# Side-chain changes in a nanobody against a Pseudoduganella DUF6881 protein

The starting design is a 116-residue nanobody modelled against a DUF6881 domain-containing protein from Pseudoduganella. All structures and binding outcomes here are computed, not measured.

Target: MIYVDVLWLHTDDALPVRIVSELDAQRYEVRKLEFFRTRGVGFAESDFAFGSTELDPAPVPELPQINADTRRHGAEISAQEFEALWRQYASA

Starting design: EVQLVESGGGLVQAGGSLGLSCSASGLTFSTYSTGWYRQAPGKQREFVARISKGGITYYADTVKGRFTISRDNAKNTVYLQMNSLKPEDTAVYYCSSLRNMYEEYWGQGTLVTVSS

Folding the sequences together gives this model.
């Protein structure tokens, strides 16, 4: 599993400002958290979704491609960091 | 190739109404989140309205109650109905569609001028 944390700089309150994702070996989303400026945190996994958050059927680009756009600041994180965020924000 | 084309801009008197359209080729709006943005001269582009893939709508506080975003999937078109227009609404209006944060498309814009 691959874990990425991407900040997204924009002024659109309808879009997330941070996306934290668990990816499979082909970089498809398995779980994700979306953080919004004004309306809390959305989350999604294969069998469950909350808010307007959904898993995207397209693969997530590699970090160099993500970071080539100055509006995005992506980093790889550990499985432990992801699980801590998931436990904190994706309460059933 | 993806293209977004805005239409319906023009000159309108304050208090009037105007409908904008965004037509797409190379993508299907039902699988994209589509928004309207505007940029007045000397100002930064600002968010106006958005319709999600699932049809949920969002509005900037400055346009709530006056503007309505909608989508017609059969015509592959997103609309922005603008009512009770003010001179402050004068701007170039842009349509933007995205599937995710990594795949985003923009139109070239359509000018709306609201005269006092």
């Amino acid at each position: 599993m691959i874990y990425v944390d991407v900040l997204w700089l924009h002024t659109d309150d309808a879009l997330p400002v941070r996306i934290v994702s668990e990816l499979d070996a082909q970089r498809y989303e398995v779980r994700k958290l979306e953080f919004f400026r004004t309306r809390g945190v959305g989350f999604a996994e294969s069998d469950f979704a909350f808010g307007s958050t959904e898993l995207d059927p397209a693969p997530v680009p590699e970090l160099p491609q993500i970071n080539a756009d100055t509006r995005r600041h992506g980093a790889e994180i550990s499985a432990q960091e992801f699980e801590a965020l998931w436990r904190q924000y994706a309460s059933a | 190739e993806v293209q977004l084309v805005e239409s319906g801009g023009g000159l309108v008197q304050a208090g009037g109404s105007l409908g904008l359209s965004c037509s797409a080729s190379g993508l299907t709006f039902s699988t994209y989140s589509t928004g309207w943005y505007r940029q007045a001269p000397g100002k930064q582009r600002e968010f106006v309205a958005r319709i999600s893939k699932g049809g949920i709508t969002y509005y900037a506080d400055t346009v709530k109650g006056r503007f309505t975003i909608s989508r017609d999937n059969a015509k592959n078109t997103v609309y922005l109905q603008m009512n009770s227009l003010k001179p402050e609404d004068t701007a170039v209006y842009y349509c933007s569609s995205l599937r995710n944060m990594y795949e985003e498309y923009w139109g070239q814009g359509t000018l709306v001028t609201v005269s006092s």

Numbering runs sequentially along each chain, not by an antibody scheme.

The binder's framework residues Y37 and F47 and CDR2 residue R50 meet target loop residue D12, while binder Y58 lies against target A14 and R39. In CDR3, L98, M101 and Y102 cover a largely hydrophobic target surface that includes W8, I19 and I66. Binder N100 hydrogen-bonds to target D56, and binder E104 pairs with target R71. Each step modifies the baseline, the best design so far.

## 1. Y58N/Y102E

Binder Y58 touches target A14 and R39, and binder Y102 rests against target V60, P61, I66 and R72. Scoring places the pair below the baseline in predicted binding. No reliable pose emerges. A charge on a hydrophobic patch is plausibly costly, but either change could be responsible.

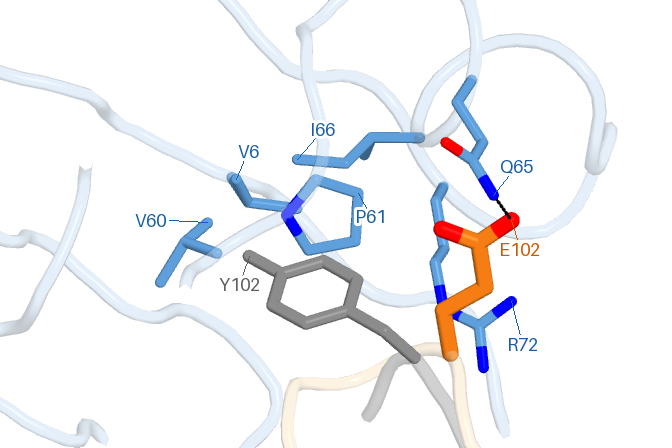
Y102E, with the old side chain gray, the new one orange, and target residues including V60, P61, I66 and R72 blue. The close-ups each come from a single predicted structure, whose polar contacts are dashed; only those that persist from model to model count as bonds in the text.

## 2. Y58W/N100K

Binder Y58 hydrogen-bonds to target R39, as binder N100 does to target D56. Introduced together, the changes are predicted to impair binding severely. The complex is too uncertain to show whether lysine reaches D56.

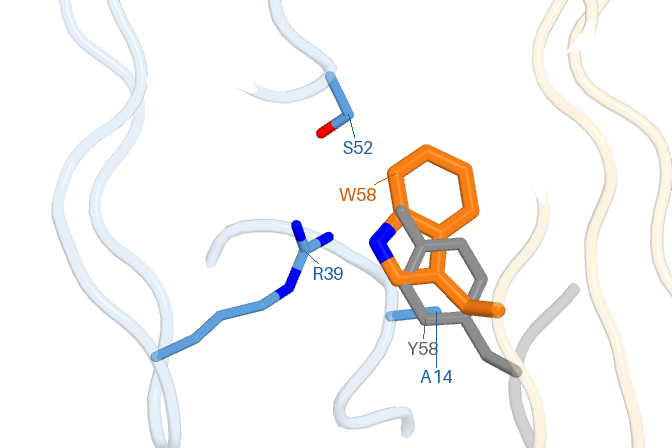
Y58W beside target A14, R39 and S52.

## 3. R50T/Y58K

Binder R50 forms a salt bridge with target D12, and both old residues touch target A14. The computed binding call is a large loss. There is no dependable pose, though depriving D12 of its arginine partner is a possible cause.

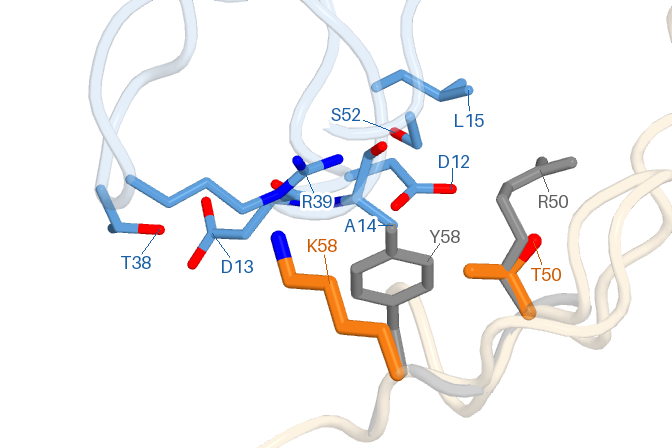
R50T/Y58K laid onto the earlier pose, near target D12, A14, L15 and R39.

## 4. Y58W/N100Y

Larger aromatics replace binder Y58, beside target A14 and R39, and binder N100, beside target D56. There is reason to expect weaker binding. The binder's placement is unresolved, so contacts cannot explain the drop.

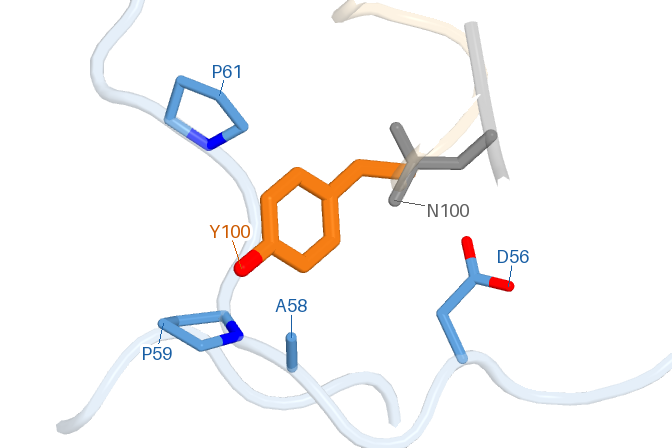
N100Y near target D56, A58, P59 and P61.

## 5. I56T

Binder I56, in CDR2, has no persistent target contact. Predicted binding comes out about level with the baseline. Threonine finds no partner either, which probably explains the indifference, and the change is not kept.

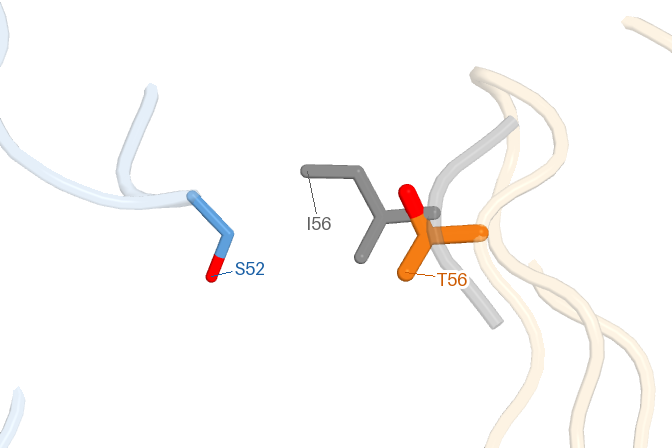
I56T with target S52.

## 6. M101P

Binder M101 lies against target V6, W8, I19 and R72, with a backbone hydrogen bond to R72. In this binder, proline improves modelled binding, and M101P enters the baseline.

Proline keeps W8, I19 and the backbone bond. Binder Y102 picks up target V6, while binder Y58 loses its hydrogen bond to target R39. The rigid ring may steady CDR3 while preserving its main contacts.

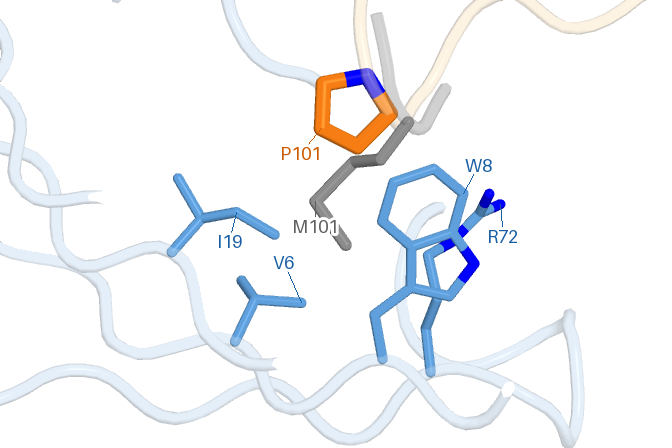
M101P among target V6, W8, I19 and R72.

## 7. T31D

Binder T31, in CDR1, makes no lasting contact with the target. The predicted call is essentially no change, so the baseline stands. Aspartate also stays off the interface, and a salt bridge between binder R99 and target D56 disappears without evident cost.

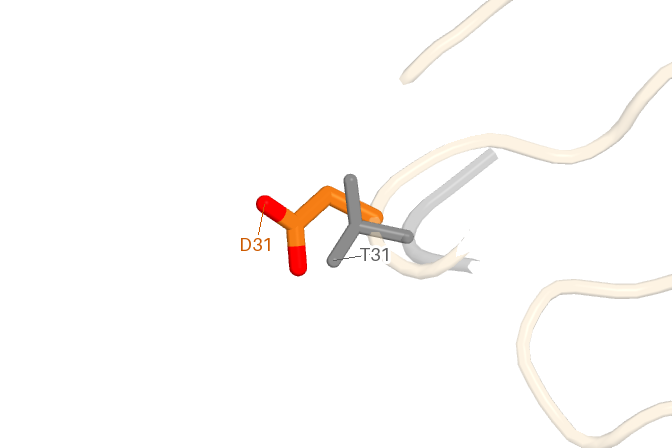
T31D, with no target residue close enough to draw.

## 8. T31D/Y58R

Binder T31 is off the interface, and binder Y58 now touches only target A14. Much weaker binding is expected for this pair, which has no trustworthy pose. Since T31D alone is neutral, suspicion falls on the arginine, perhaps because it adds positive charge near binder R50 and target R39.

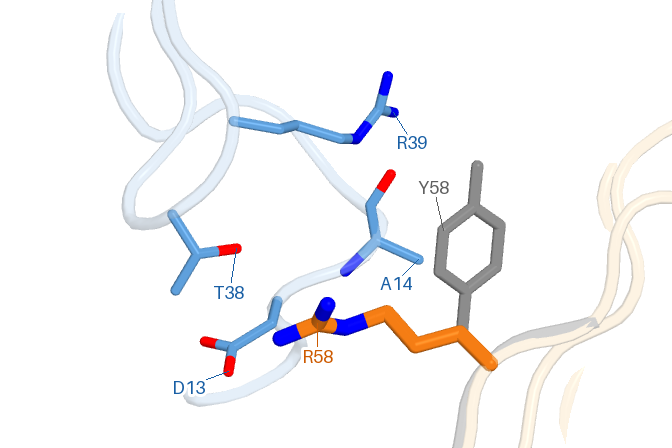
Y58R laid onto the earlier pose, near target D13, A14, T38 and R39.

## 9. T31D/P101R

The same CDR1 change accompanies replacement of binder P101, which contacts target W8, I19 and R72. The prediction places the pair above the baseline, and both changes carry forward.

Binder R101 retains those contacts, reaches target P16 and forms a salt bridge with target E34. Binder F47 gains target T11, while binder R99 and N100 lose their polar bonds to target D56. With D31 still untethered and neutral alone, arginine is the likely source of the gain: its aliphatic stem suits the hydrophobic surface and its tip suits E34.

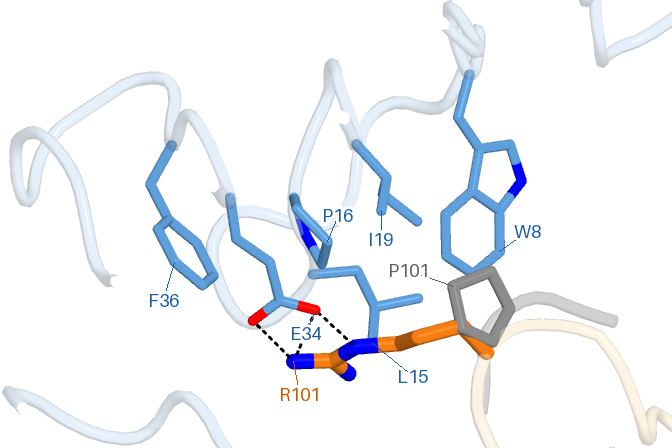
P101R among target W8, P16, I19 and E34.

## 10. R50K/L98F

Binder R50 pairs with target D12 and touches L15; binder L98 sits against target W8 and L15. Together, these substitutions sharply impair predicted binding. Lysine touches only target A14, phenylalanine keeps only L15, and binder F47 leaves target T11. Preserving charge and hydrophobicity apparently is not enough when the new shapes miss D12 and W8.

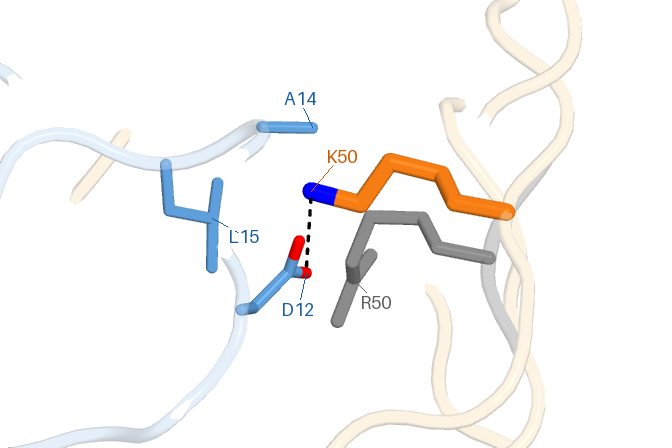
R50K near target D12, A14 and L15.

## 11. Y58R/L98D

Binder Y58 contacts target A14, and binder L98 covers target W8 and L15. The modelled call is a heavy loss, with no settled pose. Burying aspartate against nonpolar residues should be costly, but its effect is not separated from that of Y58R.

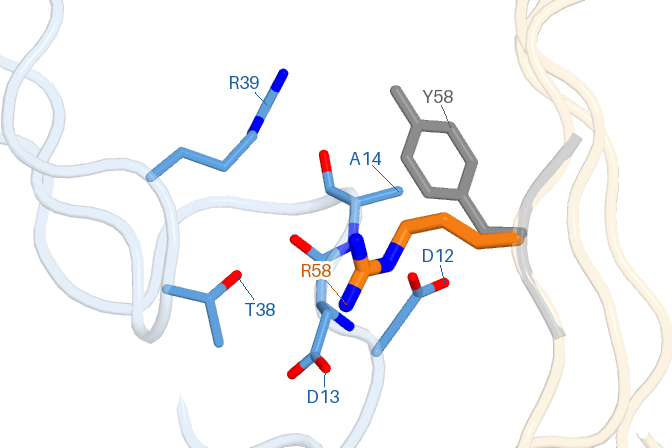
Y58R laid onto the earlier pose, near target D12, A14 and R39.

## 12. K53S/R101P

Binder K53 and R101 form salt bridges with target E54 and E34, respectively. There are grounds to expect weaker binding from this pair. Both bridges vanish, and the return of two contacts, binder Y58 with target R39 and binder N100's hydrogen bond to target D56, seems insufficient compensation.

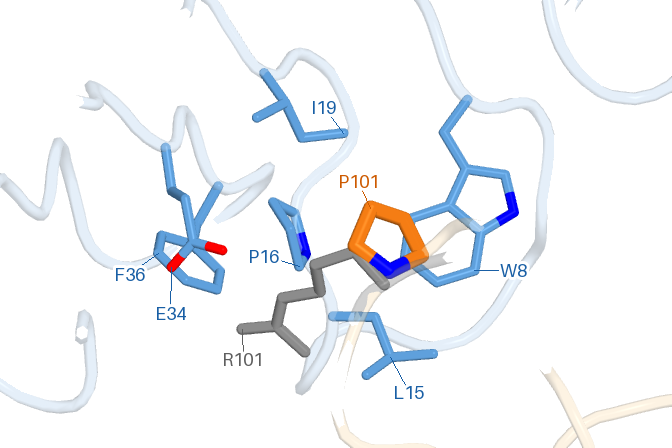
R101P among target W8, P16, I19 and E34.

## 13. Y58W/L98K

Binder Y58 rests on target A14, and binder L98 on target W8 and L15. Scoring puts predicted binding far below the baseline. No clear pose results. As in step 11, a charge at 98 may suit this nonpolar patch poorly, though tryptophan could also contribute.

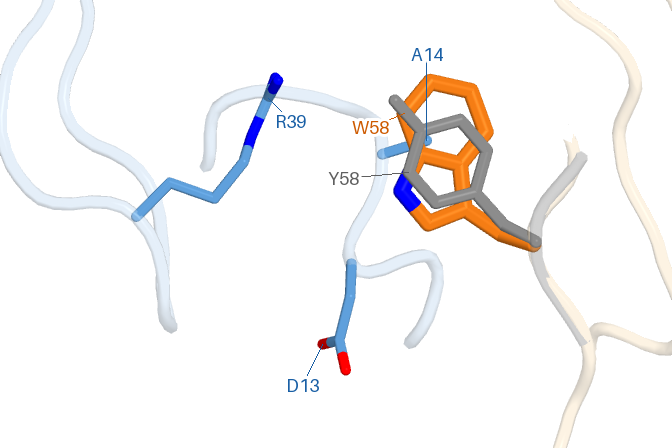
Y58W laid onto the earlier pose, near target D13, A14 and R39.

## 14. Y58R

Binder Y58, against target A14, now changes alone. On its own, arginine is predicted to impair binding. It keeps A14 but sits near target R39 without forming a salt bridge, suggesting uncompensated repulsion between like charges.

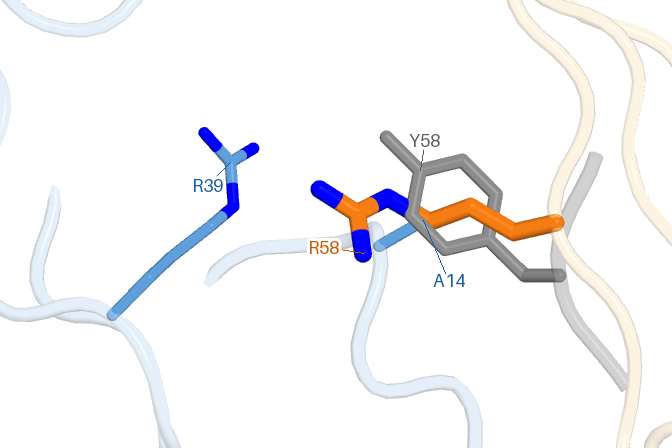
Y58R beside target A14 and R39.

## 15. R50N

Binder R50 bridges to target D12 and leans on target L15. The computed call for asparagine is a loss. It hydrogen-bonds to D12 and touches target A14, while binder Y58 regains target R39. A neutral hydrogen bond probably replaces the salt bridge only in part.

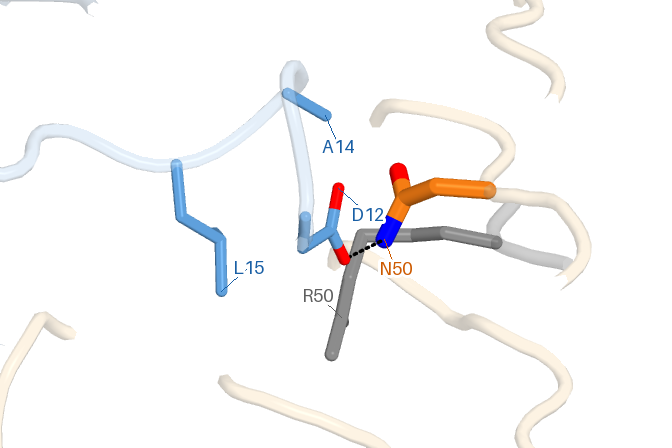
R50N near target D12, A14 and L15.

## 16. R50Y/R101V

Binder R50 and R101 pair with target D12 and E34, respectively. Binding is expected to be far weaker after this change. The model offers no reliable arrangement, but removing the positive partners of both acids is a reasonable explanation.

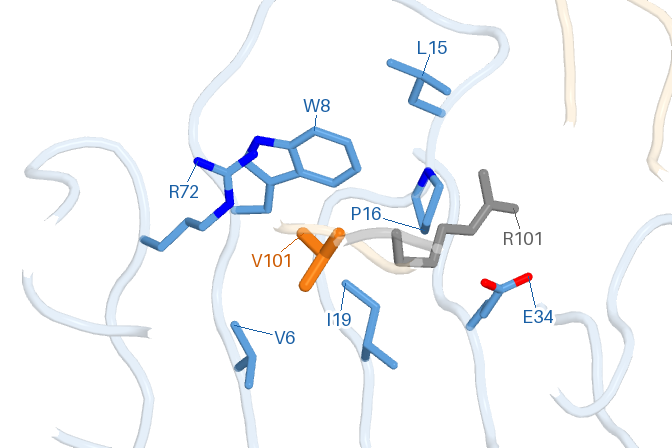
R101V among target W8, P16, I19, E34 and R72.

## 17. R101P/Y102F

Binder R101 reaches target P16 and E34, and binder Y102 covers target V6, V60, P61, I66 and R72. The pair ranks below the baseline in predicted binding.

Phenylalanine preserves tyrosine's contacts, whereas proline gives up P16 and E34. Binder N100 regains its bond to target D56, and binder F47 loses target T11. The missing E34 bridge, shared with step 12, is the likelier cause, though Y102F is untested alone.

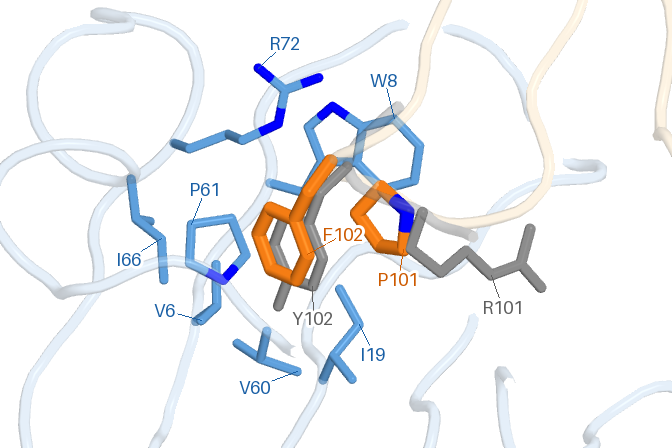
R101P/Y102F among target W8, I19, V60, P61, I66 and R72.

## 18. R50N/Y58R

This step combines the changes of steps 14 and 15, replacing binder R50, paired with target D12, and binder Y58, against target A14. Introduced together, they greatly improve predicted binding, and both join the baseline.

Binder R58 now forms the D12 salt bridge and keeps A14, while N50 has no steady contact. Binder W106 gains target R71; binder Y37 and K53 lose their bonds to target D12 and E54. Shortening residue 50 and removing its charge plausibly lets R58 turn toward D12 and away from target R39. That would explain why two individually unfavorable changes work together.

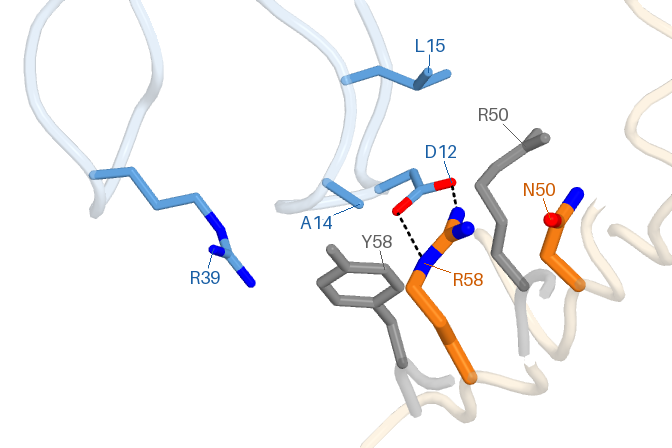
R50N/Y58R near target D12, A14, L15 and R39.

## 19. R58Y/N100K

Binder R58 engages target D12 and A14, and binder N100 lies against target D56 and P57. The predicted call is a large loss, without a credible pose. Neither 50 nor 58 now offers D12 a positive charge, a likely cost, and N100K may add to it.

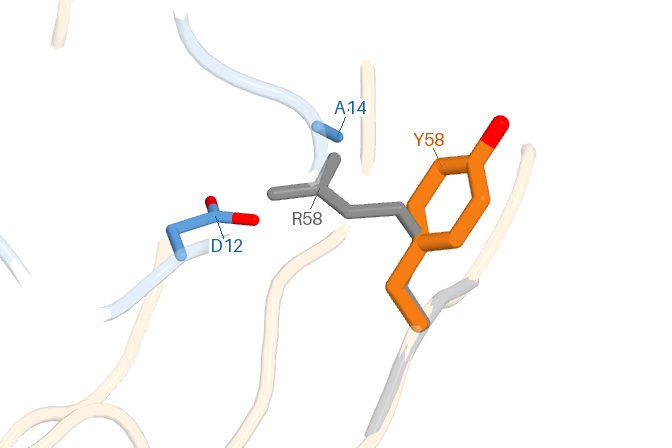
R58Y laid onto the earlier pose, near target D12 and A14.

## The resulting design

The best design is that of step 18, carrying T31D/R50N/Y58R/M101R. It is predicted to bind far better than the start, with a confidently modelled interface.

Final design: EVQLVESGGGLVQAGGSLGLSCSASGLTFSDYSTGWYRQAPGKQREFVANISKGGITRYADTVKGRFTISRDNAKNTVYLQMNSLKPEDTAVYYCSSLRNRYEEYWGQGTLVTVSS

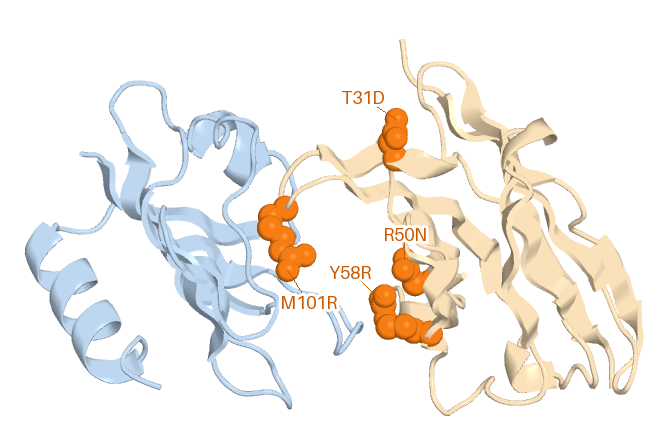
The whole final complex, with the target pale blue, the binder pale orange and side chains that differ from the start as orange spheres.

## What this target wants from a binder

The predictions favor one arginine partner for target D12, best supplied from binder position 58 with asparagine at 50. Arginine at both positions, or at neither, fares worse in every combination tried, so the two are best designed together.

At binder 101, they favor arginine, which spans target P16 and I19 to reach E34, despite nearby target K32. Proline improves on methionine but cannot make that bridge. All three keep a backbone hydrogen bond to target R72.

The favored design also retains binder L98 on target W8 and L15, aromatic Y102 on the target patch around V60 and I66, and small, polar N100 beside target D56. Support for these is less direct, because each changes only alongside another position. Binder F47 on target T11 and D12, E104 paired with target R71 and R72, and W106 on target R71 complete the modelled interface but are untested.

The predictions discourage variants with a charge at binder 98 or 102, a bulkier residue at 98 or 100, or tryptophan at 58, again on the evidence of paired changes. The substitutions at binder 31 and 56, which make no steady target contact, leave predicted binding about the same.